# Minibinder variants against a DUF86 domain-containing protein

The binder covers a mostly helical surface of its target, a DUF86 domain-containing protein from Pseudomonadota, where hydrophobic side chains lie among polar and charged ones.

Target sequence: MLTGALLGLMEQLALNIITLTEESSEREFFDSRITRAQTLMMLGNLAKSAANLPPAACERLPQIDWAAWHAVRIALAKPDAHPLQIWVAIKELTPMTLHHLYDYRRTQPQLFSMVM

Starting binder, 72 residues: SQNTKTFRKYVVLFQSVIAENNAKGPTGKLAKDVDAASEYLDEAIKIFGSKTPKEQEAINDALEEAQEIVDQ

The two are predicted to dock like this:
């Protein structure tokens, strides 16, 4: 998988997750079957995209919390057991990751064109 | 604006449900999810009904594009 394509996919998934959830309280989110299901699928795909990056690529983007994305992927194996961890990932980790991806795109655009 | 964010939320949700339905093929459960997502779009139209004519046209165009994905 191309590193630039994976970073771009992470960026788009993060933006969509924020769009789906920015107007919701925690209770509203977990009570909404359809929004919850689609958001959790996007969050899982984001965490999987992060896991598919080679370690050398991750080292070039050190402000992204790669360990937290690994923990999210594990938590999503049993999402009903980890509702607070998942909500924190949606409301804190995801926007923070998008912010850093936008900064990296602006300051190091070659990362988003990388072939590895 | 807040109404624009609500509209974008429902468009993204609708597109995501339709993409999953297309990938997995139509099922009874996904058909109900499509119906529910369509109701969210109808609510978004009501929210934006007080916008200027130009804004309403842009929003309706986006909703029609989302619906064409469903009707394909």
């Amino acid at each position: 998988m191309l590193t630039g394509a994976l970073l771009g996919l992470m960026e788009q998934l993060a933006l969509n997750i924020i769009t789906l959830t920015e107007e919701s309280s925690e209770r509203e989110f977990f009570d909404s079957r359809i929004t919850r299901a689609q958001t959790l699928m996007m969050l899982g795909n984001l965490a999987k995209s992060a896991a598919n990056l080679p370690p050398a690529a991750c080292e070039r983007l050190p402000q992204i919390d790669w360990a937290a994305w690994h923990a999210v992927r594990i938590a999503l194996a049993k999402p009903d057991a980890h509702p607070l961890q998942i909500w924190v990932a949606i409301k804190e980790l995801t926007p923070m990751t998008l912010h850093h991806l936008y900064d990296y795109r602006r300051t190091q655009p070659q990362l988003f064109s990388m072939v590895m | 604006s807040q109404n624009t964010k609500t509209f974008r939320k429902y468009v993204v949700l609708f597109q995501s449900v339709i993409a999953e339905n297309n990938a997995k093929g139509p099922t009874g459960k996904l058909a109900k999810d499509v119906d529910a997502a369509s109701e969210y779009l109808d609510e978004a139209i009501k929210i934006f009904g007080s916008k200027t004519p130009k804004e309403q046209e842009a929003i309706n165009d986006a909703l029609e594009e989302a619906q064409e994905i469903v009707d394909q």

Binder helix 1 runs across the target's N16, T19, L20, I34, Q38 and M41 and reaches E23 in a loop, while helix 2 meets target R33 and I34. Each mutant is made from the current lead, initially the starting binder. All structures and binding effects here come from computation rather than measurement.

## 1. R8I, D33S, Y40W

Binder R8 in helix 1 grazes target T19. In helix 2, D33 forms a salt bridge with target R33 and touches I34, while Y40 brushes target S32. This mutant is predicted to be a far weaker binder than the current lead. It has no reliable pose, and no single change can be blamed.

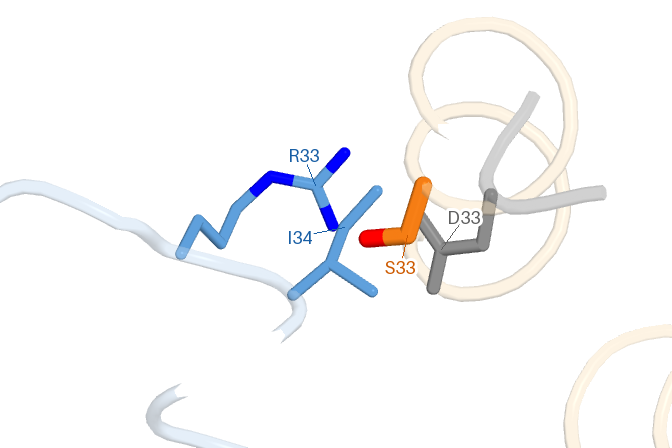
D33S overlaid on the earlier pose, with the old side chain gray, the new one orange, and target R33 and I34 blue. Here and below, any dashes link polar atoms that lie close in one sampled model; the text follows the consensus of the predictions, so the two can differ.

## 2. K9L

Binder K9 in helix 1 rests against target L20. The mutant is expected to associate far less readily than the lead. Its placement is uncertain, but branched leucine may fit poorly where lysine's flexible stem lay.

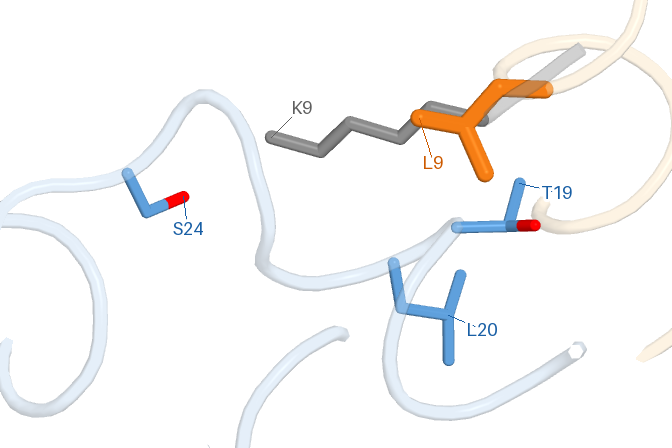
K9L overlaid on the earlier pose, beside target T19, L20 and S24.

## 3. S16N

Binder S16 in helix 1 sits against target Q38 and hydrogen-bonds to it. Predicted affinity comes out far behind the lead's. No dependable pose emerges; asparagine may be too long to reproduce serine's bond.

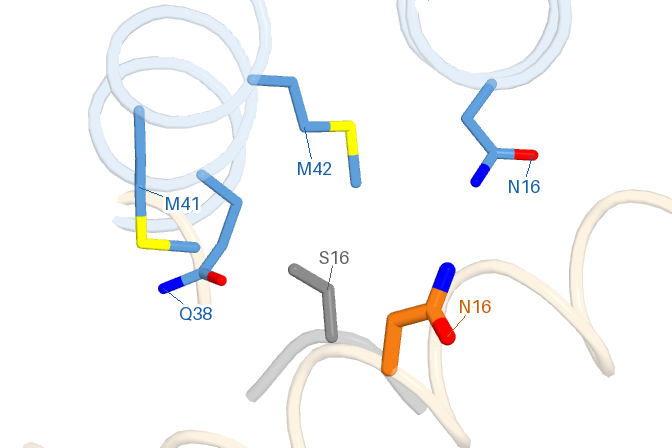
S16N overlaid on the earlier pose, with target N16, Q38, M41 and M42.

## 4. K5R, K9S, S16T

In binder helix 1, K5 skims target E22 and E23, K9 meets target L20, and S16 bonds to target Q38. The mutant is modelled as a weaker binder than the lead. Its contacts are unresolved, and the three effects cannot be separated.

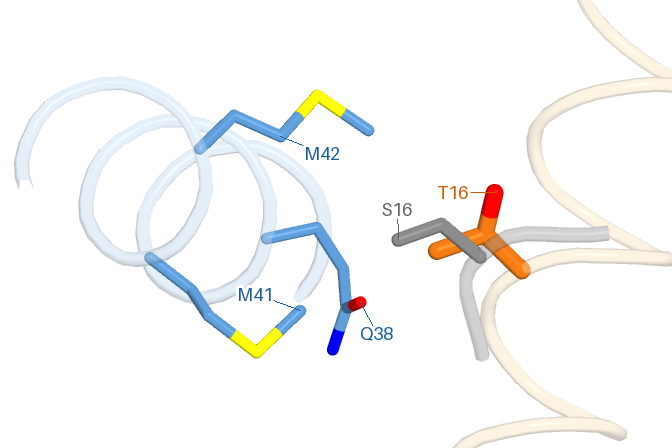
S16T overlaid on the earlier pose, near target Q38, M41 and M42.

## 5. L13W

Binder L13 in helix 1 nestles among target L20, I34 and Q38. The mutant is predicted to associate less readily than the lead. Its pose is uncertain, though tryptophan plausibly overfills the space.

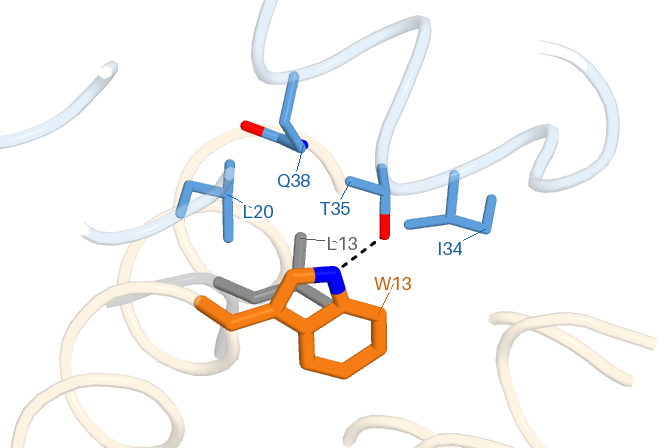
L13W with target L20, I34, T35 and Q38.

## 6. K5H, R8H, S16T

Binder K5 lightly touches target E22 and E23, R8 grazes target T19, and S16 bonds to target Q38. Computed affinity falls far behind the lead's, with no trustworthy pose. Threonine's extra methyl may crowd the interface, but S16T is not tested alone.

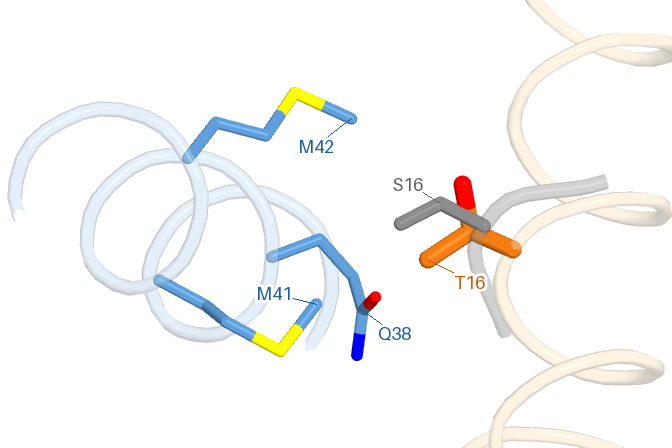
S16T set on the earlier pose, with target Q38, M41 and M42.

## 7. K5V

Binder K5 lies just within reach of target E22 and E23. This mutant is predicted to bind more weakly than the lead. It cannot be placed reliably, but valine removes a positive charge near two acids and suits helices poorly, and either could matter.

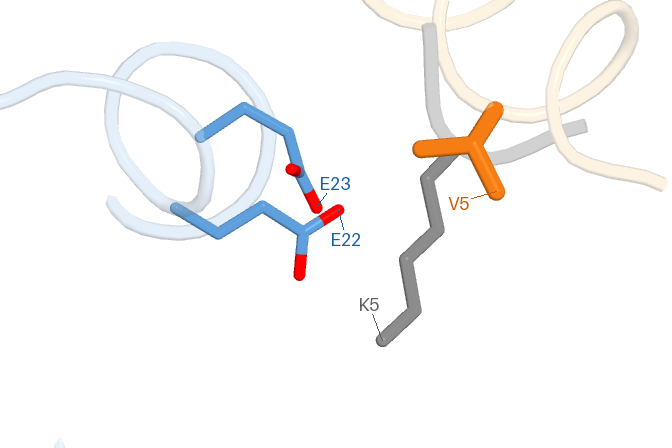
K5V beside target E22 and E23.

## 8. L13Y

Tyrosine replaces binder L13, which contacts target L20, I34 and Q38. The mutant is expected to associate far less readily than the lead. As with tryptophan, no firm pose results, suggesting that large aromatic rings do not fit.

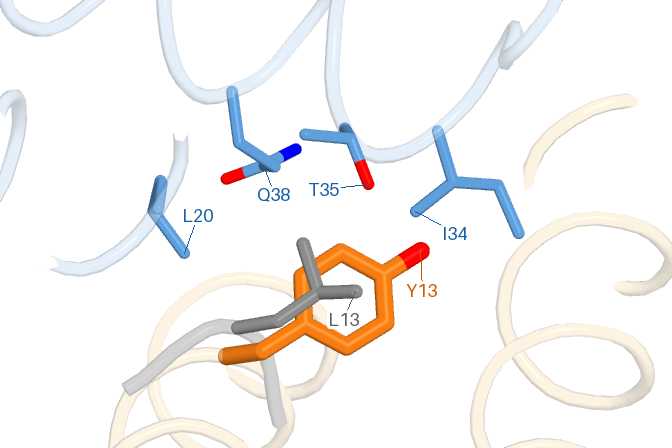
L13Y overlaid on the earlier pose, among target L20, I34, T35 and Q38.

## 9. Q15L

Binder Q15 in helix 1 has no consistent target contact. Modelled affinity comes out far behind the lead's. The pose is unresolved, and contacts do not explain the loss.

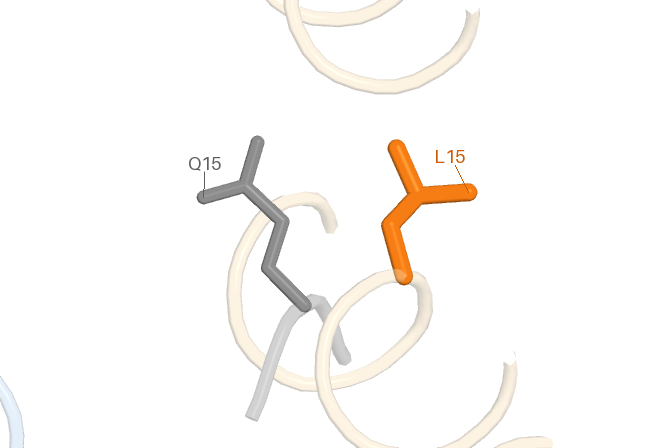
Q15L overlaid on the earlier pose, with no target residue close enough to draw.

## 10. Q67I

Binder Q67 in helix 3 makes no lasting contact with the target. The mutant is predicted to be a far stronger binder and becomes the current lead. I67 now lies against target I34, probably extending the hydrophobic interface to helix 3. Binder D71 also gains contact with I34 and a salt bridge to target R33, while binder D33 loses its own bridge.

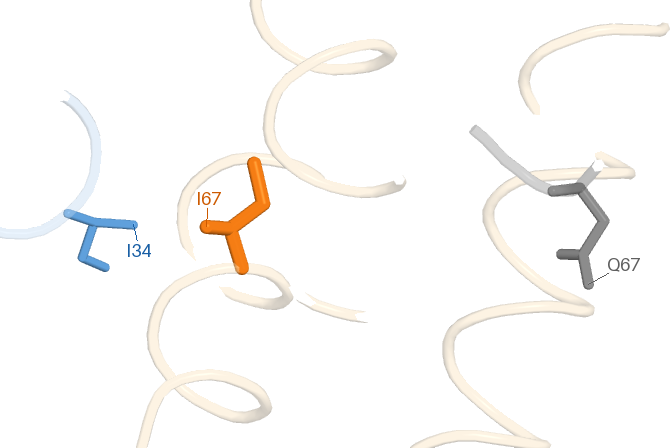
Q67I beside target I34, with the old binder overlaid on the new pose.

## 11. Q2R

In the current lead, Q2 in helix 1 only brushes target E23. The mutant is expected to associate about as readily as the lead and is not kept. R2 finds no stable partner, perhaps because the helix end is mobile.

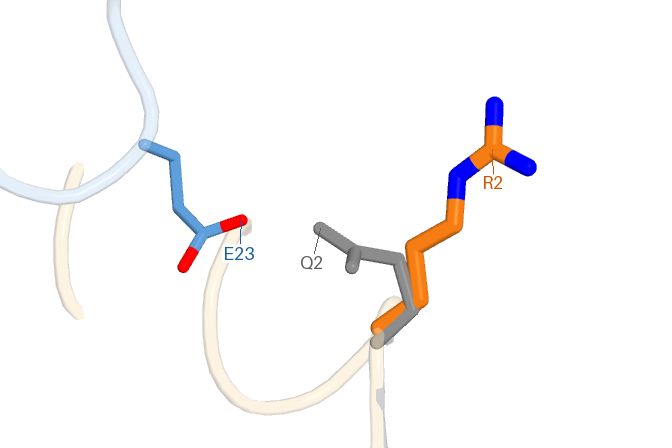
Q2R near target E23.

## 12. V11K

Binder V11 in helix 1 has no regular target contact. Predicted affinity comes out about even, so the lead stands. K11 also stays clear of the target, which probably explains the tolerance.

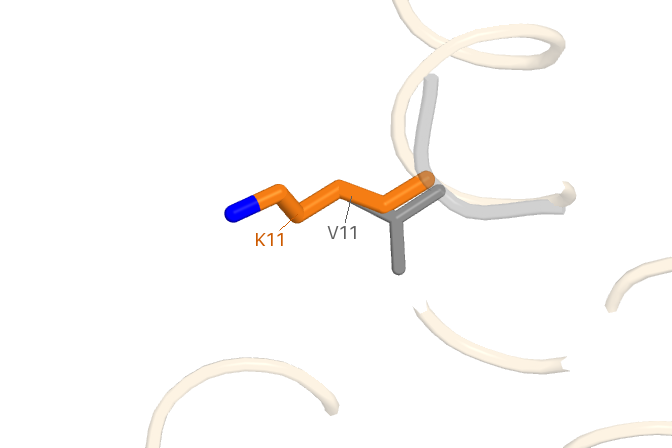
V11K, with no target residue near enough to show.

## 13. D71A

D71, in the binder's terminal loop, bridges to target R33 and touches I34. The mutant is modelled as a stronger binder and becomes the lead, retaining Q67I. A71 gives up the salt bridge but still meets target I34. Alanine may suit that hydrophobic neighbour better, since stripping water from a carboxylate is costly.

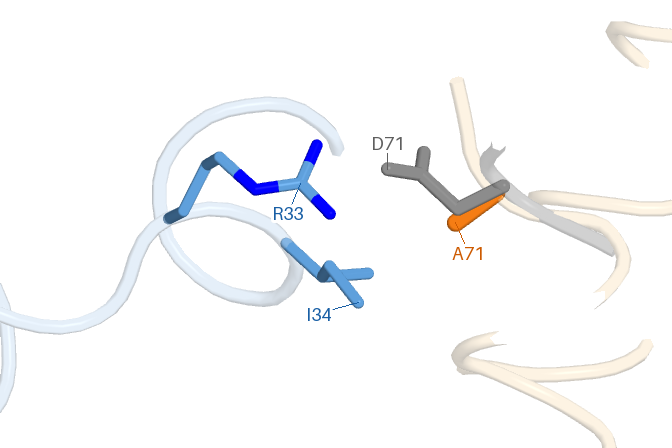
D71A with target R33 and I34.

## 14. K5R

Binder K5 makes glancing contact with target E23. The mutant is predicted to associate about as readily as the lead and is set aside. R5 lies against E23 and forms a salt bridge, which may be too exposed to water to add much.

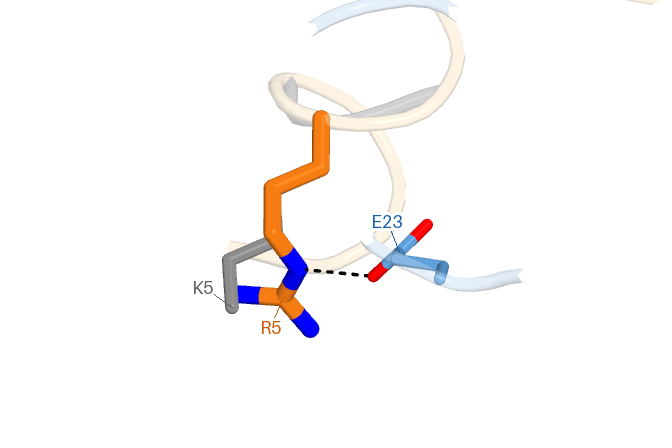
K5R beside target E23.

## 15. F14L, D35K, A62K

Binder F14, D35 and A62 sit in helices 1, 2 and 3 respectively, none in sustained contact with the target. Computed affinity comes out ahead of the lead's, and all three changes carry forward. The new residues form no steady contacts that would explain this. Helix packing or overall charge could contribute, but no change is isolated.

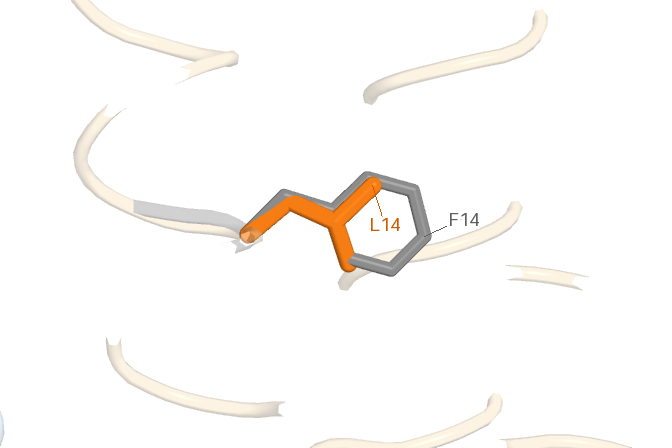
F14L, with no target residue close enough to draw.

## 16. S16N

This change returns on the current lead, where S16 still hydrogen-bonds to target Q38. The mutant is predicted to be a far weaker binder. N16 touches target M42 instead of Q38, and binder L13 loses target I34. The longer side chain probably both breaks the bond and shifts the helix.

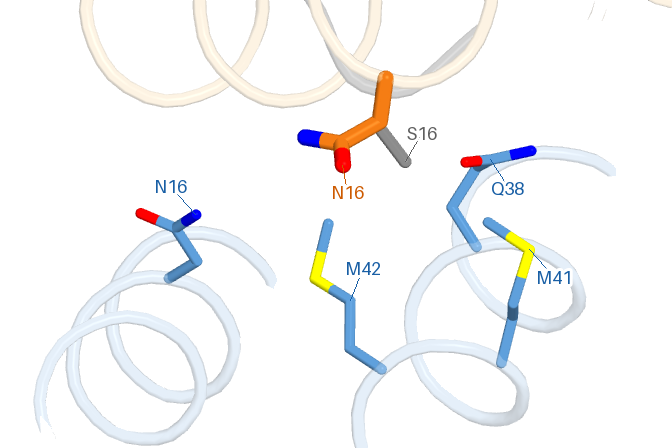
S16N with target N16, Q38, M41 and M42.

## 17. L13M

Binder L13 still meets target L20, I34 and Q38. The mutant is expected to associate less readily than the lead. M13 keeps target L20 and I34 but trades Q38 for T35, and binder S16 loses its packing against Q38. Together with the aromatic mutants, this suggests that the site prefers leucine's compact, branched shape.

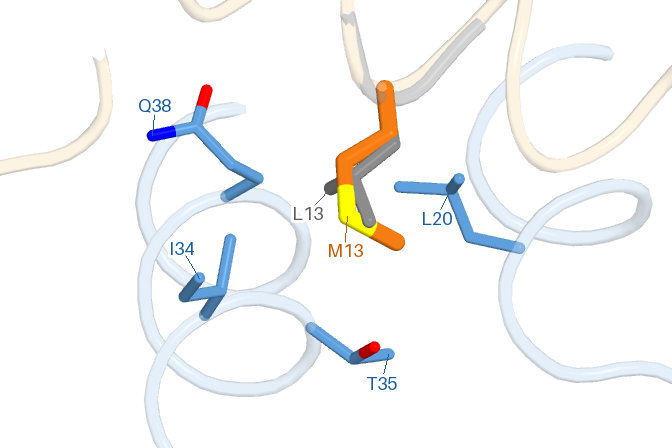
L13M among target L20, I34, T35 and Q38.

## The final design

The best design overall is mutant 15, carrying F14L, D35K, A62K, Q67I and D71A. It is predicted to bind far more strongly than the start, with a confidently modelled interface.

Final sequence: SQNTKTFRKYVVLLQSVIAENNAKGPTGKLAKDVKAASEYLDEAIKIFGSKTPKEQEAINDKLEEAIEIVAQ

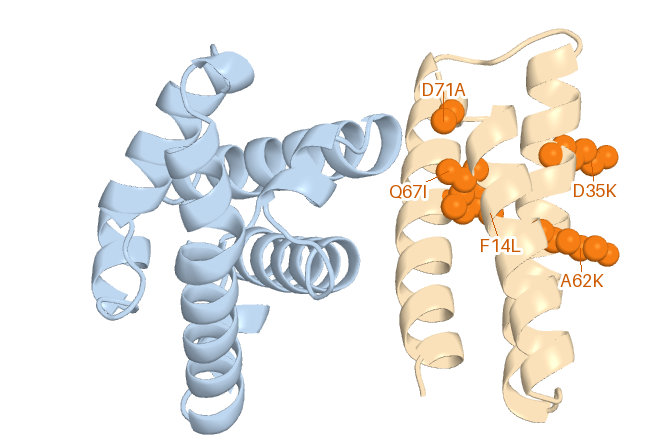
The whole final complex, with the target pale blue, the binder pale orange, and side chains that differ from the start as orange spheres.

## What this target wants from a binder

The predictions favor a closely fitted helix 1. Binder K9 lies against target L20, V12 covers target N16, T19 and L20, and L13 sits among target L20, I34 and Q38. Target Q38 takes hydrogen bonds from binder S16 and E20 and contact from V17, while E20 also reaches target M41. Leucine is preferred at binder position 13, and small, polar serine at 16.

They also favor nonpolar cover for target I34, supplied by binder I67 and A71. Target R33 receives a backbone hydrogen bond from binder Q72 and appears not to need a salt bridge. At the edge, binder Q2 and K5 meet target E23, and arginine at either position brings no predicted gain.

The binder changes to avoid, by these predictions, are tryptophan, tyrosine or methionine at 13, asparagine at 16, leucine at 9 or 15, and valine at 5. Positions without steady target contacts still deserve attention, since L14, K35 and K62 are favored as a group.